The target is a DUF4367 domain-containing protein from Paenibacillus.

Target sequence: MKIIKYLITLSILFVITSCMNNSEPLTKNYEHFNEQSVKFIESKLIFVPENPTYIPINITNETASLESYDSKDGKFKEVVFHYRNTEKNQLYNLIITFEETRKIYNEDNIALGKESLNLNNNIKGYYEEDGTAQTLWWIKNDLTYRFVYFLYQGQSKIDKQELIASANSMKN

Starting nanobody, numbered sequentially along its chain: EVQLVESGGGLVQPGRSLTLSCAASGFLAGYNFVGWYRQAPGKQRELVAAIFFGATIYADSVKGRFTISRDNAKNSIYLQMNSLRPEDTALYYCAAKKIYESKWYWGQGTQVTVSS

Predicted structure:
């Protein structure tokens, strides 16, 4: 459980550097995930995550963590992608969690107190916010996808439509 | 629900280090926000460092000097404070929250005093 968090941090840095050219540092926080880094993460998960093509902040740093280790399969049931602008203390997370369908399909528990909205492809999304975060989440198959924007001390909220755009940008 | 208890505060000279610990009396792994806040006399409580869905966040005034970590197996949250300055003098609070819930859990605080 604990070893993989350390390994992910180091491995992502090494893998990301293989795509560097003239102006970008090999180990800097300014790189976004490349195809090789995504494939490495996929090899550790019990599922294949979709990836967003739209993130509503100017990204200077990308990292990921793997959670919910399943020793039976030797793989993880959850991934968290962290998209950051470190200059503006912006943090935008994508959390993807595997859950068996029967555990997540109770509409009363899922939709309790949440604003529902329509995403592309007839997918129902659920939006919520408090003083700490703005969250848009949805379920596809046995996966729960959550975009979570952190509201750091006096930061302005982003438009809800930006979270929707991120959700609608998800691809295989 | 969780109860939080801080320890590790004290009086130290500028430039020295301290480690704060926060012991939780519950299932800490279920909390997607954990953090350290501080409050100096006459000032508002401010965020020092946090772990939010596995991502670390630091106030500008402590970046490069402080490190937050959590150990869910030990139900604990830590703050390593290096290169301490008099401006770091404050009562330090451990906090935990689940984003989908409004309730915050706070410790009682541990005093850090940086003075020659």
């Amino acid at each position: 459980m604990k070893i993989i968090k350390y390994l992910i941090t180091l491995s992502i840095l090494f893998v990301i550097t293989s795509c560097m050219n003239n102006s970008e540092p090999l180990t800097k926080n300014y790189e976004h995930f490349n195809e090789q880094s995504v494939k490495f993460i996929e090899s550790k998960l019990i599922f294949v995550p979709e990836n967003p093509t739209y993130i509503p902040i100017n990204i200077t740093n990308e990292t990921a963590s793997l959670e919910s280790y399943d020793s039976k399969d030797g793989k993880f049931k959850e991934v968290v992608f962290h998209y950051r602008n470190t200059e503006k203390n912006q943090l935008y997370n994508l959390i993807i969690t595997f859950e068996e369908t029967r555990k997540i399909y109770n509409e009363d528990n899922i939709a309790l107190g949440k604003e529902s909205l329509n995403l592309n492809n007839n997918i129902k999304g659920y939006y919520e916010e408090d003083g700490t975060a703005q969250t848009l989440w949805w379920i596809k198959n046995d996966l729960t996808y959550r975009f979570v924007y952190f509201l750091y001390q006096g930061q302005s909220k982003i438009d809800k439509q930006e979270l929707i755009a991120s959700a609608n940008s998800m691809k295989n | 629900e969780v109860q939080l208890v801080e320890s590790g505060g004290g009086l130290v000279q500028p430039g020295r280090s301290l480690t704060l610990s926060c012991a939780a009396s519950g299932f800490l792994a279920g909390y997607n926000f954990v953090g350290w806040y501080r409050q100096a006399p006459g000032k508002q409580r401010e965020l020092v460092a946090a772990i939010f869905f596995g991502a670390t966040i630091y106030a500008d005034s402590v970046k490069g000097r402080f490190t937050i970590s959590r150990d869910n197996a030990k139900n604990s949250i830590y703050l390593q404070m290096n290169s301490l300055r008099p401006e770091d003098t404050a009562l330090y609070y451990c906090a935990a929250k689940k984003i989908y819930e409004s309730k915050w859990y706070w410790g009682q605080g541990t005093q850090v005093t940086v003075s020659s």

All structures and outcomes here are computed predictions, and none has been confirmed by experiment.

## Variant 1

What happens when the binder swaps G to T at position 54 in CDR2 and I to L at position 99 in CDR3?

Prediction: The variant ranks far worse than the start. Binder G54 had grazed target H82, and I99 had rested against target A133. Now no reliable binding pose emerges, and neither swap can be blamed alone.

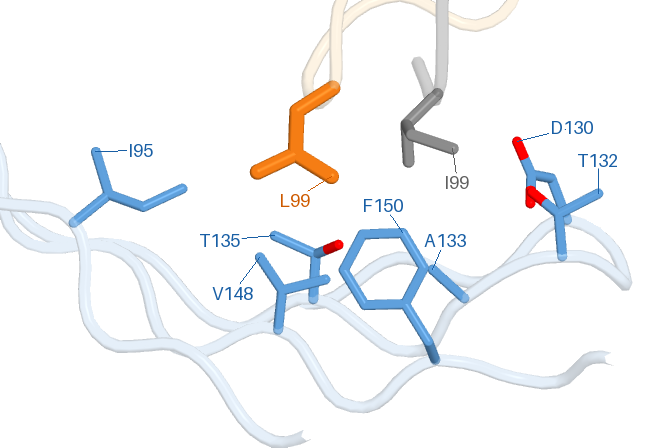
I to L at position 99, old side chain gray and new orange, with target residues including I95, A133 and V148 in blue. In every panel, a dashed line is a polar contact in that particular model; the discussion ignores those that don't recur across predictions.

## Variant 2

What about F to L at position 53 in CDR2, with K to S at position 97 in CDR3?

Prediction: The pair is strongly deleterious. Binder F53 had packed against target I95 and V148, while K97 formed a salt bridge with target D130. Losing either interaction could explain why the binder cannot be placed confidently.

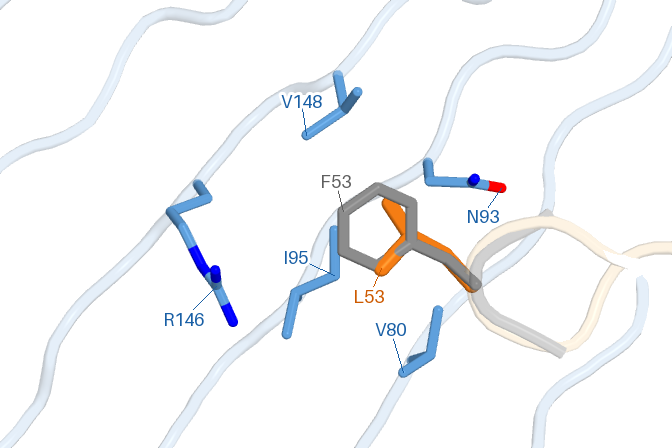
F to L at position 53, overlaid on the earlier pose near target V80, I95 and V148.

## Variant 3

How does the binder fare with F to E at position 33 in CDR1 and F to M at position 52 in CDR2?

Prediction: It is expected to bind much more weakly. Both rings had touched target F150, with F52 also reaching target L91 and V148. No convincing pose remains, perhaps because a charge and a flexible chain suit this hydrophobic patch poorly.

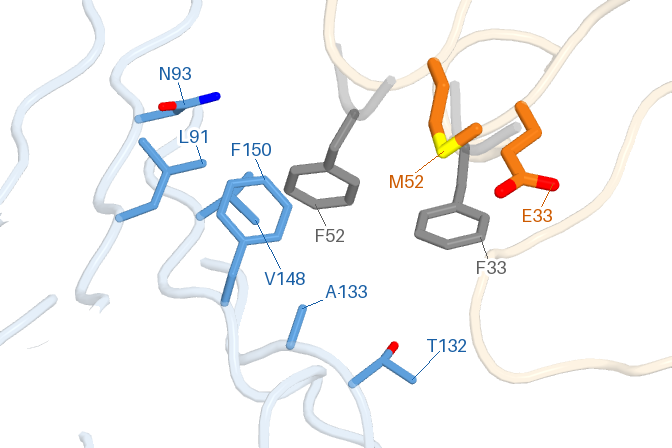
F to E at position 33 and F to M at position 52, beside target L91, V148 and F150.

## Variant 4

What does a single swap, F to V at position 52, do?

Prediction: Predicted binding is greatly reduced, and the pose becomes uncertain. Valine is hydrophobic, but probably too short to span target L91, V148 and F150 as the ring did.

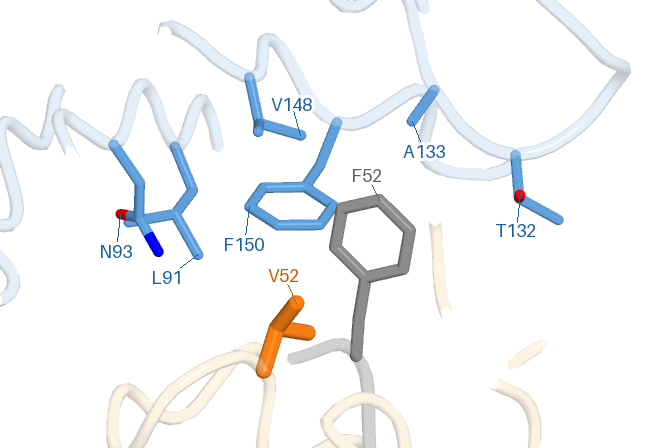
F to V at position 52, beside target L91, V148 and F150.

## Variant 5

And F to Y at position 52?

Prediction: This also ranks far worse, with no dependable pose. Tyrosine keeps the ring and adds only a hydroxyl, suggesting that the site around target L91, V148 and F150 lacks room or a partner for that group.

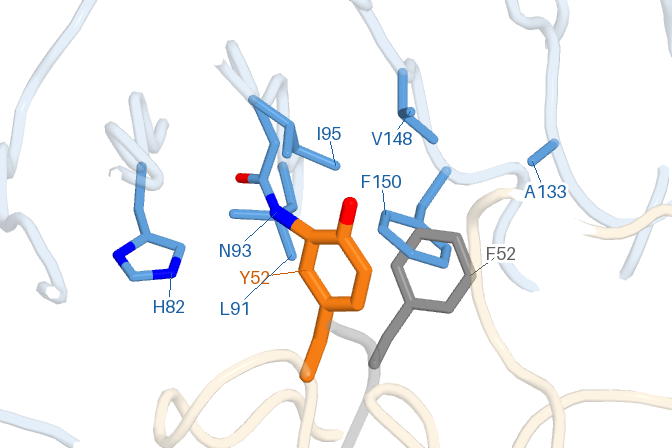
F to Y at position 52, among target L91, N93, V148 and F150.

## Variant 6

What follows from I to Y at position 99?

Prediction: The variant is a poorer predicted binder. The side chain trades target A133 for T135 and V148 as the pose shifts. Despite new contacts elsewhere, binder F53 loses its packing on target V148 and its backbone hydrogen bond to target H82, possibly displaced by the added bulk.

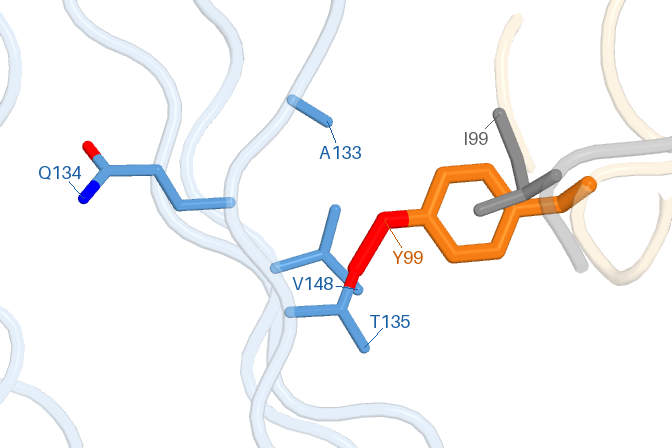
I to Y at position 99 near target T135 and V148, with the old binder overlaid on the new pose.

## Variant 7

How does K to Y at position 97 compare with the start?

Prediction: It is strongly deleterious, leaving no trustworthy pose. Tyrosine cannot replace lysine's salt bridge to target D130, and its ring may fit badly beside target T132.

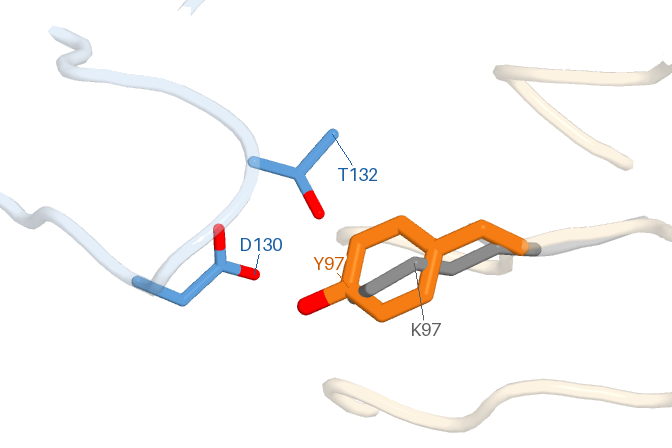
K to Y at position 97, overlaid on the earlier pose near target D130 and T132.

## Variant 8

What comes of Y to F at position 31 in CDR1, together with F to Y at position 53?

Prediction: Predicted binding is improved, and both swaps enter the working design. Position 31 has no lasting target contact before or after. Binder Y53 keeps the packing on target I95 and V148 but loses the backbone bond to H82, while binder T56 gains one to target E35. The two swaps' contributions cannot be separated.

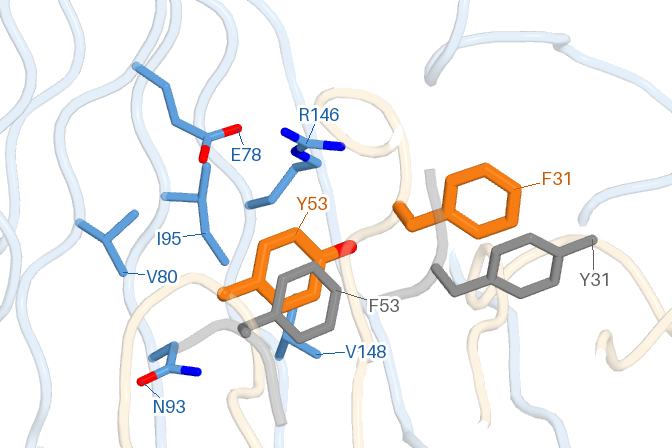
Y to F at position 31 and F to Y at position 53, with target E78, I95 and V148.

## Variant 9

What is the effect of G to A at position 54?

Prediction: The variant ranks better and becomes the working design. Like glycine, alanine only brushes the target around S65 and H82. The pose shifts, however: binder Y37 gains a hydrogen bond to target T132, and binder F52 leaves target L91 for N93 and I95. The methyl group may act indirectly, by shaping the loop.

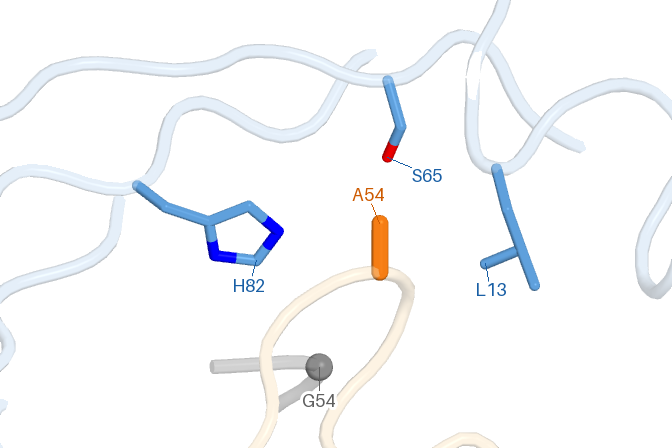
G to A at position 54, near target S65 and H82.

## Variant 10

What happens with Y to F at position 100 in CDR3?

Prediction: This is a far poorer predicted binder. The tyrosine had hydrogen-bonded to target E78 and T97. Without its hydroxyl, the ring moves to target E128, T135 and W137, and the pose shifts. Binder K97 regains its lapsed salt bridge to target D130, but that apparently cannot replace the lost anchor.

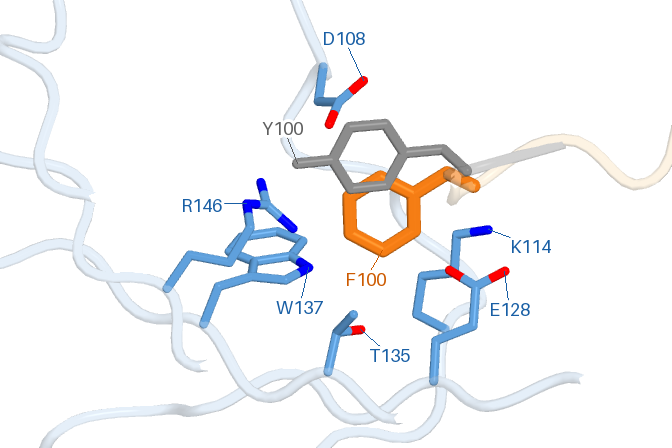
Y to F at position 100 near target E128, W137 and R146, with the old binder overlaid on the new pose.

## Variant 11

How does K to N at position 98 in CDR3 fare?

Prediction: The swap is beneficial and joins the working design. Neither residue touches the target consistently, so the contacts do not explain the gain.

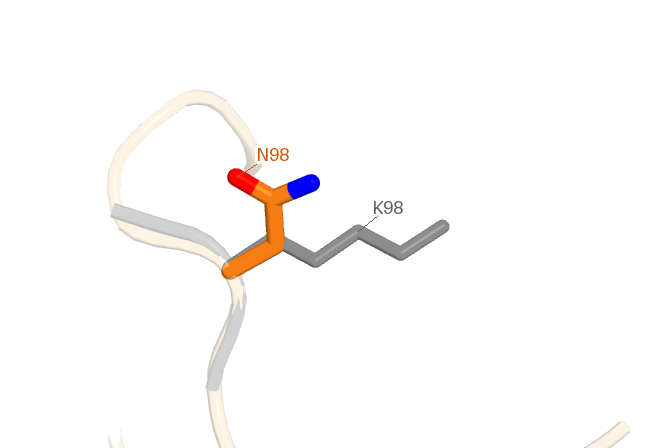
K to N at position 98, with no target residue close enough to show.

## Variant 12

What about Y to S at position 58 in CDR2?

Prediction: Predicted binding is essentially unchanged, and the swap is not kept. Both residues hydrogen-bond to target N89 through their backbone, which may be why the side chain matters little.

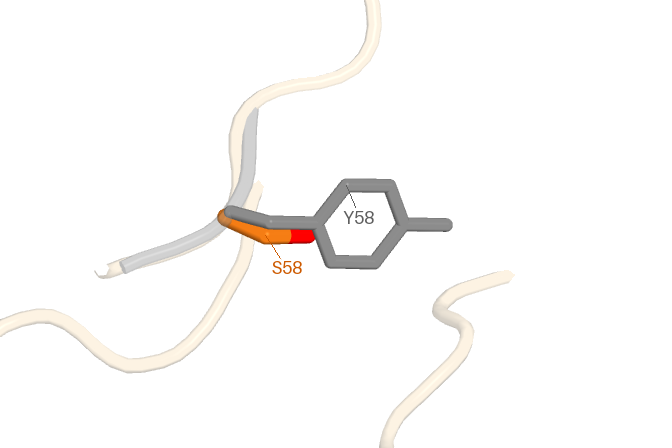
Y to S at position 58, with no target residue near enough to draw.

## Variant 13

What does S to Y at position 102 in CDR3 do?

Prediction: It is about neutral, so serine stays. Serine only skims target Y105, whereas tyrosine lies against target D108, N109 and L112. Added contact need not improve a design.

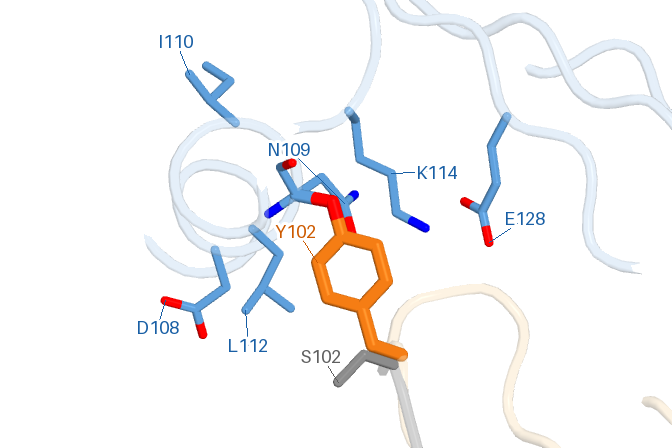
S to Y at position 102, beside target D108, N109 and L112.

## Variant 14

What if A to G at position 54 accompanies I to L at position 99?

Prediction: The variant ranks far worse than the working design. Position 54 still makes only glancing contact. Binder I99 had by now settled against target I95 and R146, whereas leucine scarcely reaches target V148. The pose shifts, breaking hydrogen bonds to target T132 and T97. Undoing the helpful alanine probably contributes.

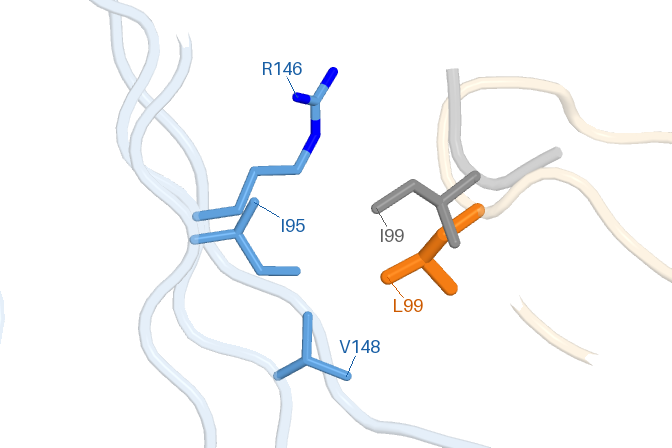
I to L at position 99, near target I95, R146 and V148.

## Variant 15

And F to L at position 33 with I to L at position 99?

Prediction: The variant is predicted to bind more weakly. Binder L99 retains target I95 and R146, while binder L33 keeps target F150 but loses T132. Binder Y37 also loses its bond to T132. The missing ring is a plausible cause, though neither swap is tested alone.

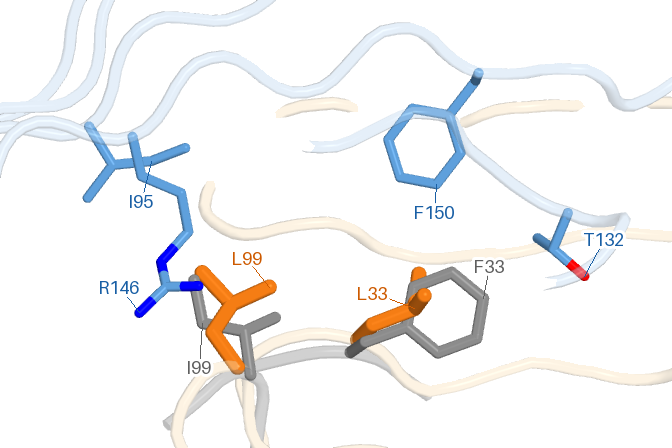
F to L at position 33 and I to L at position 99, with target I95, T132, R146 and F150.

## Variant 16

What results from Y to H at position 53 and I to G at position 57, both in CDR2?

Prediction: Predicted binding is sharply reduced, with no credible pose. Binder Y53 had covered target E67, V80 and I95 and hydrogen-bonded to E78, while binder I57 lay against target L91, F150 and Y152. Histidine is smaller and glycine has no side chain, so either swap could cost packing.

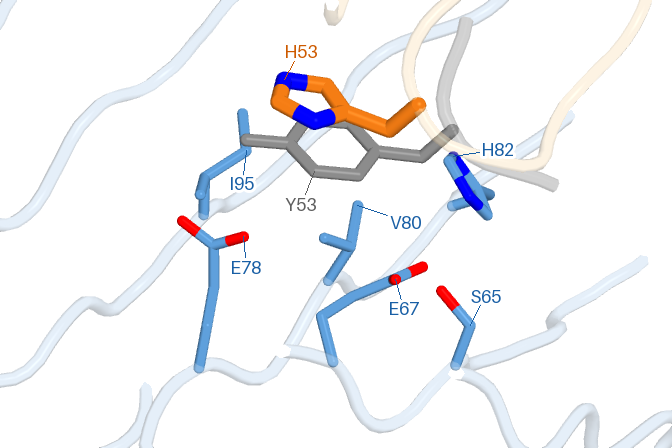
Y to H at position 53, overlaid on the earlier pose near target E67, E78, V80 and I95.

## The design and its interface

The best design is variant 11, which ranks far better than the start. It carries Y to F at position 31, F to Y at position 53, G to A at position 54 and K to N at position 98.

Final sequence: EVQLVESGGGLVQPGRSLTLSCAASGFLAGFNFVGWYRQAPGKQRELVAAIFYAATIYADSVKGRFTISRDNAKNSIYLQMNSLRPEDTALYYCAAKNIYESKWYWGQGTQVTVSS

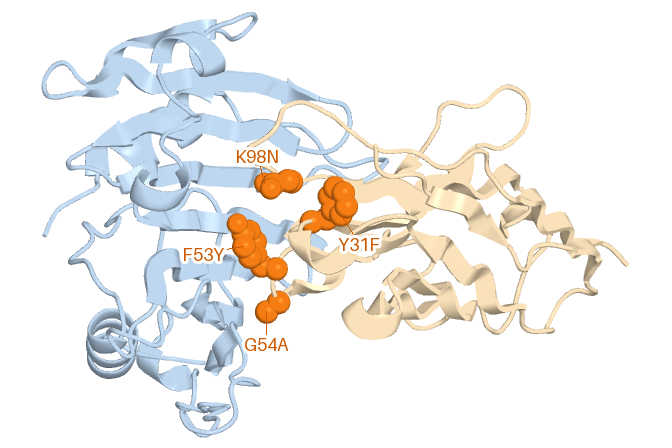
The whole final complex, target pale blue and binder pale orange, with side chains that differ from the start as orange spheres.

The predictions favor a binder that covers the target's strands around L91, I95 and F150 with hydrophobic side chains, here F33, F52, I57 and I99. Beside these, they favor tyrosines at binder positions 53 and 100, both hydrogen-bonding to target E78, with Y100 also bonding to target T97. Binder Y37 adds a bond to target T132, and the CDR2 backbone holds target R84 and N89.

Single swaps give the clearest support to binder F52, A54, N98 and Y100, while positions 58 and 102 tolerate the replacements tried. The predictions argue against valine or tyrosine at 52, tyrosine at 97 or 99, and removing the hydroxyl at 100. Less certainly, because those swaps came in pairs, they also disfavor smaller side chains at 33, 53 and 57, and leucine at 99.